# Fitting a minibinder to NAD(P)H dehydrogenase (quinone)

This site on NAD(P)H dehydrogenase (quinone) poses a problem of mixed chemistry. Aromatic and aliphatic side chains, which favor burial, lie among lysines, whose charged tips need water or a polar partner. A binder has to accommodate both across a helix and its neighboring loops.

Target sequence: MQGKILVVYYSLEGNTRLIAETISKEISGDILEIKPKRSIDPHSKIRYFIGGKQAMTKEKPEILPYDINPEDYDVLFIGTPVWAWTFSPAIRSFLANTNLKGKKIALFSCNGGGNGKTFENMKEQLEGNEFLGEIEFKDPLKNDTEQNIERAKKWSNSICK

Starting binder, 82 residues: SEKLRKLQKLLRDLQRFLRGSQRTEAEAVASVARMKANPNASAREREEAYTEEDVRTIRESLALLRPLMAKTAREIEEEEAQ

Backbone model:
């Protein structure tokens, strides 16, 4: 795999950040965290209901500016937590702000109880690109952390082979 | 049809999410009531309890989700009629 590689992600509780950082380091890619201007409180008892409602209603929250231009990259790894069986609103805003066409895309997600239609829904927002693969992780901060780190390394190398 | 399958899946997910939200609303309402009845609750107990703002936020979410569910059900009926 030749070309510039970017790992783009959103993370509320660090699960997706762990995987994104693992991939970025393994494949020597640049990394971009998407930050909504108004964050859900990660300690809120209702955080999953707030995030789930936003995901179900397809909200596109304002996100903080970033100085990386995703259009400059040939391969993008895009990572999201799974909320209400789909991808996060912050990633929806990123995809809406960026007209990615003709790119090579790999998708990853972190969930607590299933992936739902997360990758299918992301692909609908990424038409016109080549999809290289997908991988999901179940709460990697809490479950088999070292095994999941190794899974992420192996998968990312297979995407970039 | 693929459109019909997607609509049916969305409706099931909305129903599941609505049921979970209603259960959490009930838990939050009960939690608020217990805290009002317990003036000697510890700082830890108060920190772990739901607040009136939590109840209000859950209720606002339910109010937004119900029209979306009704719209989805209507779209399924329209698609089945074709």
């Amino acid at each position: 795999m030749q070309g510039k590689i970017l790992v783009v992600y959103y993370s509320l509780e660090g699960n997706t950040r762990l995987i994104a950082e693992t991939i970025s380091k393994e494949i020597s890619g640049d990394i971009l965290e998407i930050k909504p201007k108004r964050s859900i409180d990660p300690h809120s008892k209702i955080r999953y209901f707030i995030g789930g409602k936003q995901a179900m209603t397809k909200e596109k929250p304002e996100i903080l500016p970033y100085d990386i231009n995703p259009e400059d990259y040939d391969v993008l790894f895009i990572g999201t937590p799974v909320w209400a069986w789909t991808f996060s609103p912050a990633i929806r805003s990123f995809l809406a702000n960026t007209n990615l066409k003709g790119k090579k895309i790999a998708l990853f997600s972190c969930n607590g109880g299933g992936n739902g239609k997360t990758f299918e829904n992301m692909k609908e927002q990424l038409e016109g690109n080549e999809f290289l693969g997908e991988i999901e992780f179940k709460d990697p901060l809490k479950n088999d952390t070292e095994q999941n780190i190794e899974r992420a390394k192996k998968w990312s190398n297979s995407i970039c082979k | 049809s693929e459109k019909l399958r997607k609509l049916q899946k969305l409706l099931r997910d909305l129903q599941r999410f609505l049921r979970g939200s209603q259960r959490t609303e009930a838990e939050a309402v009960a939690s608020v009531a217990r805290m009002k009845a317990n003036p000697n609750a510890s700082a830890r107990e108060r920190e772990e309890a739901y607040t009136e703002e939590d109840v209000r936020t859950i209720r606002e979410s339910l109010a937004l989700l119900r029209p979306l569910m009704a719209k989805t059900a209507r779209e399924i009926e329209e698609e089945e009629a074709q």

Every structure and change in binding described here is predicted, not measured. Each candidate is a mutant of the template, meaning the best binder so far, and is compared with it.

## 1. Candidate p.Ser61Asp

Problem: Binder Ser61, in helix 3, rests against target Lys53. What does a negative charge do here?

Solution: The candidate underperforms in silico. It yields no reliable bound structure, so contacts cannot explain the result, but a nearby lysine evidently does not guarantee that an acid helps.

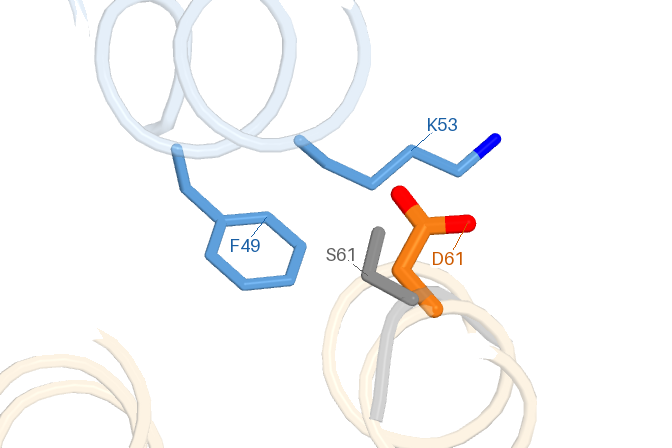
p.Ser61Asp beside target Phe49 and Lys53, with the old side chain gray, the new one orange and target residues blue. Here and below, any dashes link polar atoms that lie close in one sampled model; the text counts only contacts that most of the models share.

## 2. Candidate p.Asp54Ile

Problem: Binder Asp54, in helix 3, touches target Ile46. How does a hydrophobic replacement fare?

Solution: Predicted affinity is far lower, and the binder cannot be placed with confidence. Isoleucine looks like a natural partner for Ile46, but this position may need a polar or acidic side chain.

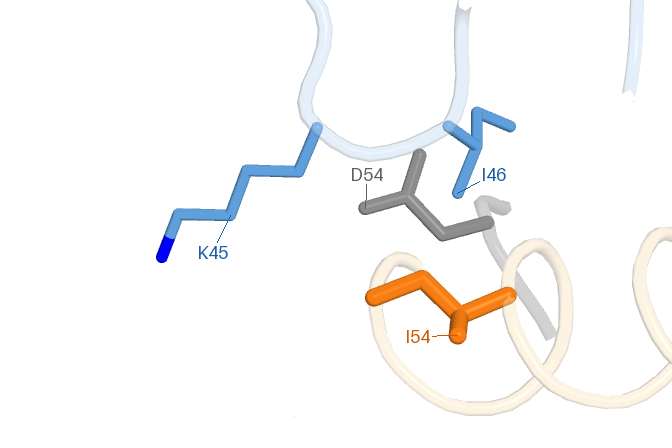
p.Asp54Ile with target Lys45 and Ile46.

## 3. Candidate p.Ser21Val

Problem: Binder Ser21, in helix 1, meets target Phe49. What happens with a branched, nonpolar side chain?

Solution: The predicted effect is negative. Valine still meets Phe49, but the binder shifts. Its Leu10 and Leu14 reach target Trp85, and its Glu60 reaches Lys53. In exchange, binder Lys6 loses its salt bridge to Glu124, while binder Lys9 and Leu14 leave Lys117 and Met56, respectively.

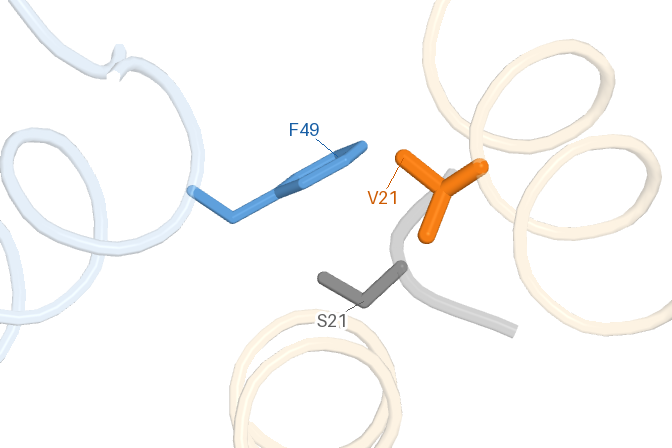
p.Ser21Val with target Phe49.

## 4. Candidate p.Ser21Phe

Problem: How does an aromatic ring fare at the same position, facing target Phe49?

Solution: It underperforms in silico. The new residue touches Phe49, but binder Phe17 no longer does. Binder Ser61 also leaves target Lys53, and the Lys6 salt bridge breaks. Taken with valine, this suggests that position 21 prefers something small or polar.

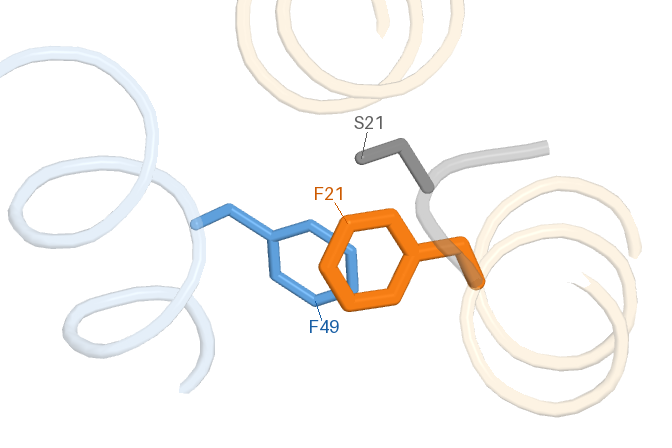
p.Ser21Phe with target Phe49.

## 5. Candidate p.Ala49Asp

Problem: Binder Ala49 sits in a loop and only grazes target Lys45. Does an acid change that?

Solution: Predicted affinity is essentially unchanged. Aspartate stays just as peripheral, and the backbone hydrogen bond between binder Glu47 and Lys45 disappears at no apparent net cost. The template keeps alanine.

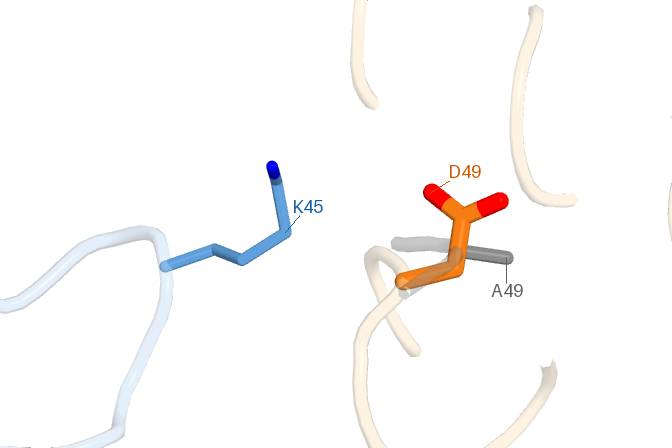
p.Ala49Asp with target Lys45.

## 6. Candidate p.Ile58Trp

Problem: Binder Ile58, in helix 3, lies against target Ile46. What does a much larger hydrophobe do?

Solution: The predicted effect is strongly negative. No dependable complex emerges to show new contacts, though one plausible reading is that the rigid indole is too bulky for the space isoleucine fills.

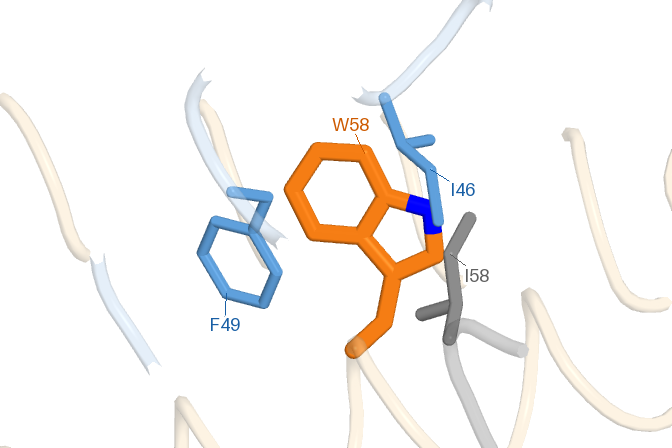
p.Ile58Trp with target Ile46 and Phe49.

## 7. Candidate p.Ser61Phe

Problem: What if binder position 61, next to target Lys53, carries an aromatic ring?

Solution: This candidate outperforms the template by a wide margin in silico and replaces it. Where serine touches Lys53, phenylalanine settles against target Phe49, Gly52 and Met56. Glycine has no side chain, so it probably leaves a hollow in the target helix that a ring can fill between hydrophobic neighbors.

The binder also moves. Its Leu10 gains target Trp85 and Lys117, and its Leu14 trades Met56 for Trp85. Binder Lys6 gives up the Glu124 salt bridge and binder Lys9 leaves Lys117, so neither interaction seems essential.

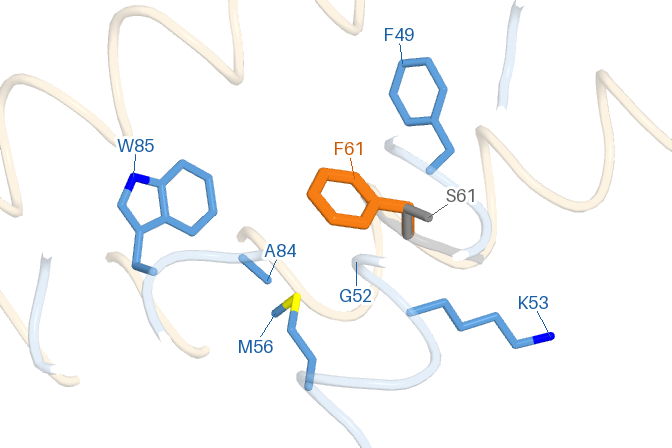
p.Ser61Phe, with the old binder laid onto the new pose, among target Phe49, Gly52, Lys53, Met56, Ala84 and Trp85.

## 8. Candidate p.Asp54Glu

Problem: What comes of lengthening binder Asp54 while keeping its charge?

Solution: The predicted effect is neutral, and aspartate stays. Glutamate preserves the contact with target Ile46 and adds a salt bridge to Lys45. Surface ion pairs often bring little because water competes for both charges, which may apply here.

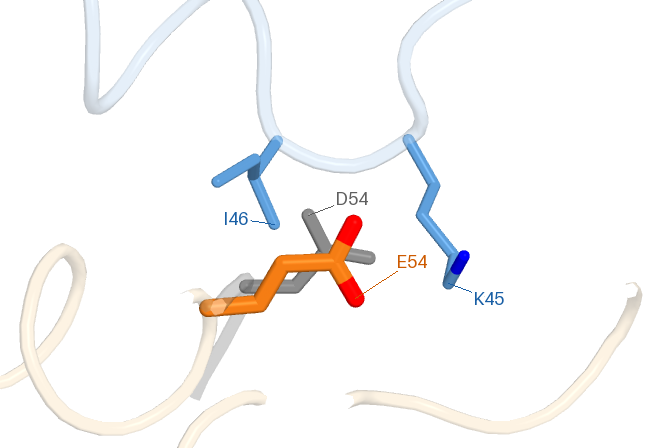
p.Asp54Glu with target Lys45 and Ile46.

## 9. Candidate p.Leu14Tyr

Problem: Binder Leu14, in helix 1, now faces target Trp85. How does an aromatic partner compare?

Solution: The two are about level in silico, so the template stands. Tyrosine keeps the Trp85 contact and binder Phe17 picks up target Phe49, without a clear net benefit.

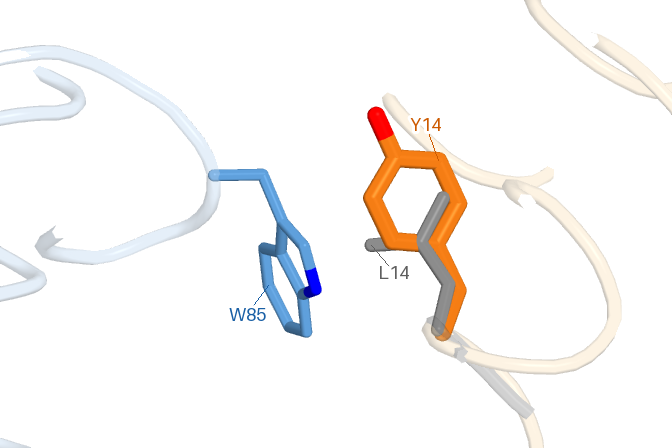
p.Leu14Tyr with target Trp85.

## 10. Candidate p.Leu10His

Problem: Binder Leu10, in helix 1, touches target Trp85 and Lys117. What does a polar ring do there?

Solution: Predicted affinity holds steady, and leucine is retained. Histidine stays against Trp85 and exchanges Lys117 for target Gly116, suggesting that this position need not be strictly hydrophobic.

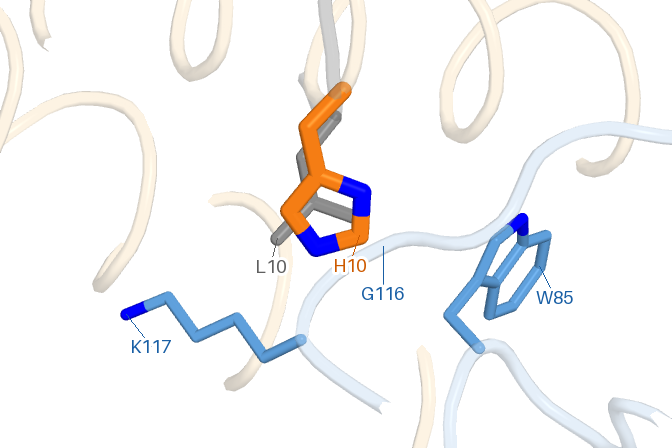
p.Leu10His with target Trp85, Gly116 and Lys117.

## 11. Candidate p.Lys6Arg

Problem: In this template, binder Lys6 of helix 1 merely brushes target Glu120. Does arginine behave differently?

Solution: The swap is neutral in silico and is not carried forward. Arginine finds no lasting partner on the target, consistent with a position now at the fringe of the interface.

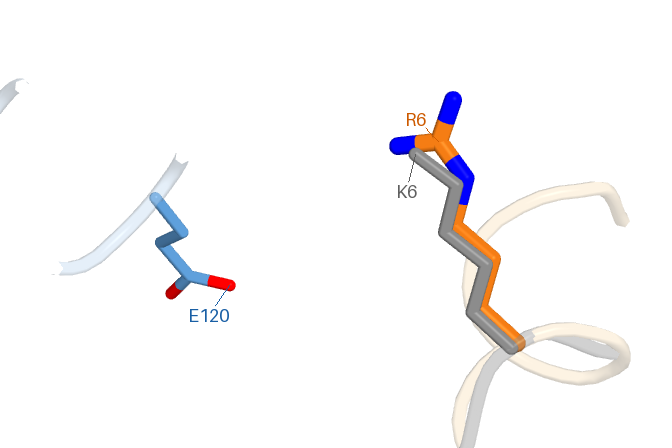
p.Lys6Arg with target Glu120.

## 12. Candidate p.Leu64Val

Problem: Binder Leu64, in helix 3, spans target Lys53, Met56 and Thr57. What follows from shortening it?

Solution: Predicted affinity is lower. Valine keeps Met56 and Thr57 but loses Lys53. Binder Phe61 now touches that lysine, and binder Lys9 gains a hydrogen bond to the backbone of target Gly113, yet these do not compensate. Leucine's longer reach or its greater liking for helices may be the reason.

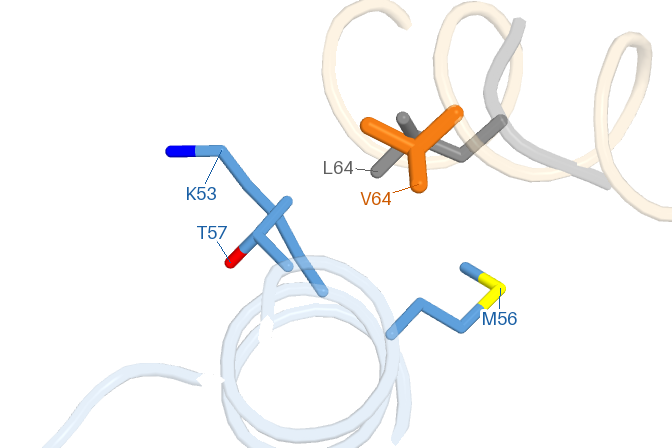
p.Leu64Val with target Lys53, Met56 and Thr57.

## 13. Candidate p.Leu14Gln

Problem: How does a neutral, polar side chain fare at binder position 14, against target Trp85?

Solution: The predicted effect is positive, and this candidate becomes the template. Glutamine contacts Trp85 as leucine does, and binder Leu68 now joins it there. A flexible amide may suit a partly exposed spot better than leucine or tyrosine while letting Leu68 approach, though the contacts do not settle this.

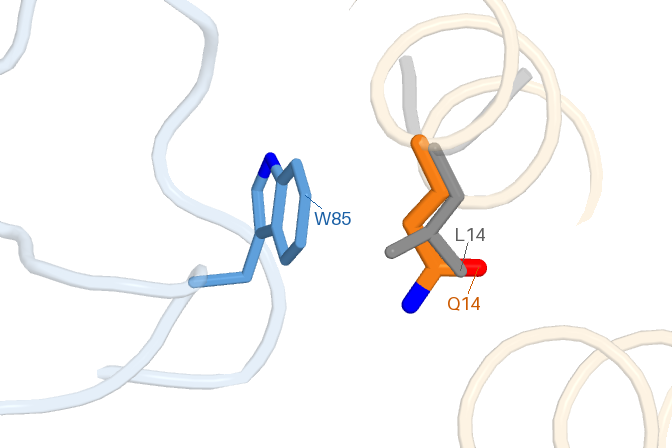
p.Leu14Gln with target Trp85.

## 14. Candidate p.Phe17Gln

Problem: Binder Phe17, a turn further along helix 1, also leans on target Trp85. What does glutamine do here?

Solution: Predicted affinity is about the same, so phenylalanine remains. The Trp85 contact survives, and binder Ala49 gains a backbone hydrogen bond with target Lys45. An aromatic ring appears optional at position 17.

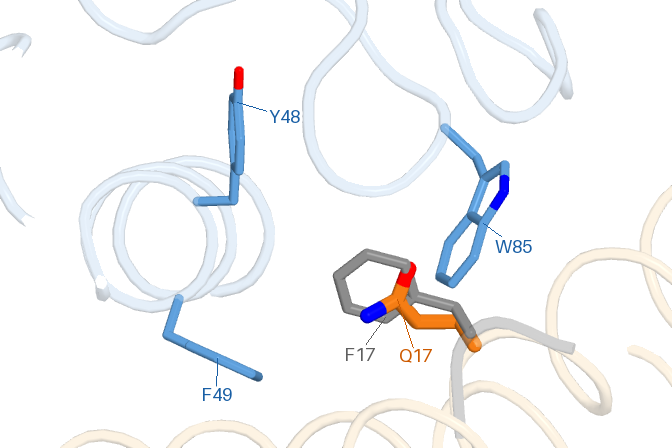
p.Phe17Gln with target Tyr48, Phe49 and Trp85.

## 15. Candidate p.Thr57Ile

Problem: Binder Thr57, in helix 3, sits among target Ile46, Phe49 and Ile50. Does replacing its hydroxyl with hydrocarbon matter?

Solution: The candidate roughly matches the template in silico and is not adopted. Isoleucine touches the same residues, so the branched shape the two share may already do the job.

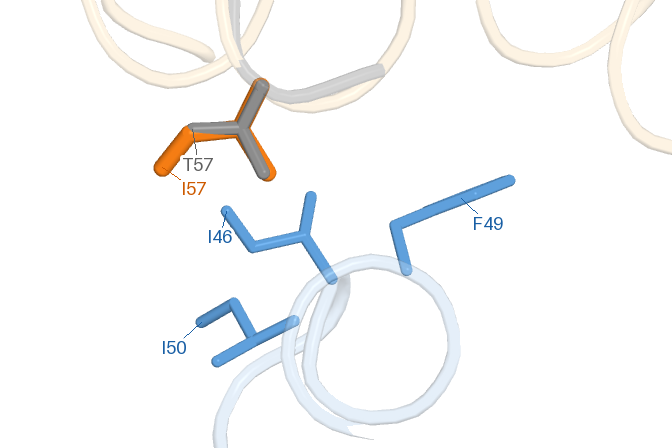
p.Thr57Ile with target Ile46, Phe49 and Ile50.

## 16. Candidate p.Phe17His

Problem: How does a smaller, more polar ring compare with binder Phe17?

Solution: There is no appreciable predicted effect, and the template is kept. Histidine rests on target Trp85, as phenylalanine and glutamine do, pointing to a tolerant position.

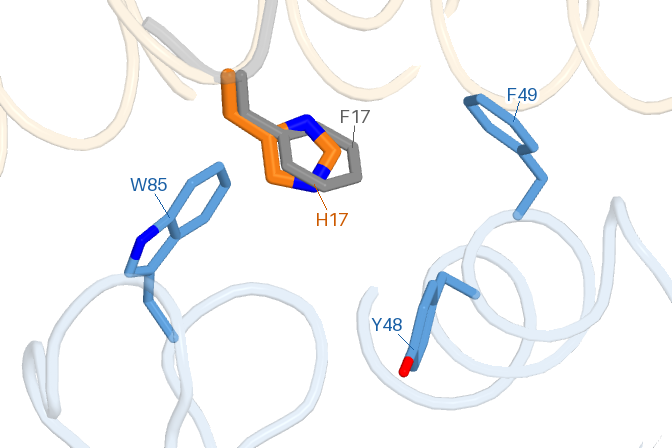
p.Phe17His with target Tyr48, Phe49 and Trp85.

## What this target wants from a binder

The best design is p.Leu14Gln + p.Ser61Phe, with a confidently modelled interface and far higher predicted affinity than the starting binder.

Final sequence: SEKLRKLQKLLRDQQRFLRGSQRTEAEAVASVARMKANPNASAREREEAYTEEDVRTIREFLALLRPLMAKTAREIEEEEAQ

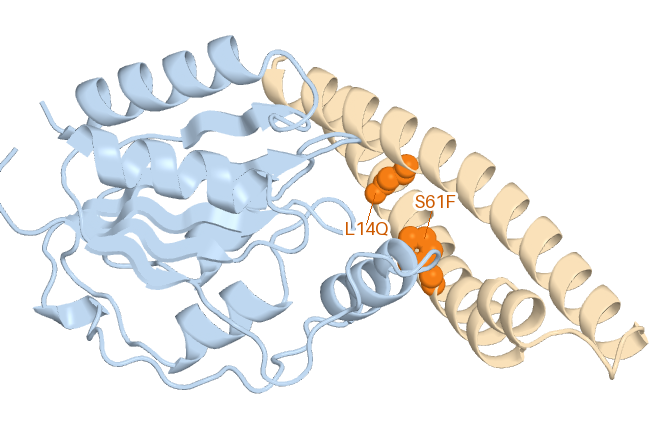
The final complex, with the target pale blue, the binder pale orange and the side chains of p.Leu14Gln + p.Ser61Phe as orange spheres.

The predictions favor a hydrophobic face on binder helix 3, sized to fit. Phenylalanine at 61 covers target Phe49, Gly52 and Met56, while leucine at 64 reaches from Lys53 to Thr57. Against target Ile46, they favor isoleucine at binder position 58 and an acid at 54, and accept threonine or isoleucine at 57.

Target Trp85 is the other hub, contacted by binder Leu10, Gln14, Phe17, Leu65 and Leu68. Glutamine is the preferred residue among those tried at 14, whereas 10 and 17 tolerate polar replacements. Binder Glu60 and Glu75 form modelled salt bridges to target Lys53 and Lys117, respectively, though no candidate tests their worth.

On the binder, the predictions argue against aspartate at 61, isoleucine at 54, tryptophan at 58, valine at 64, and valine or phenylalanine in place of the small Ser21. They reward added hydrophobic bulk selectively, where a ring can lie over the glycine in the target helix.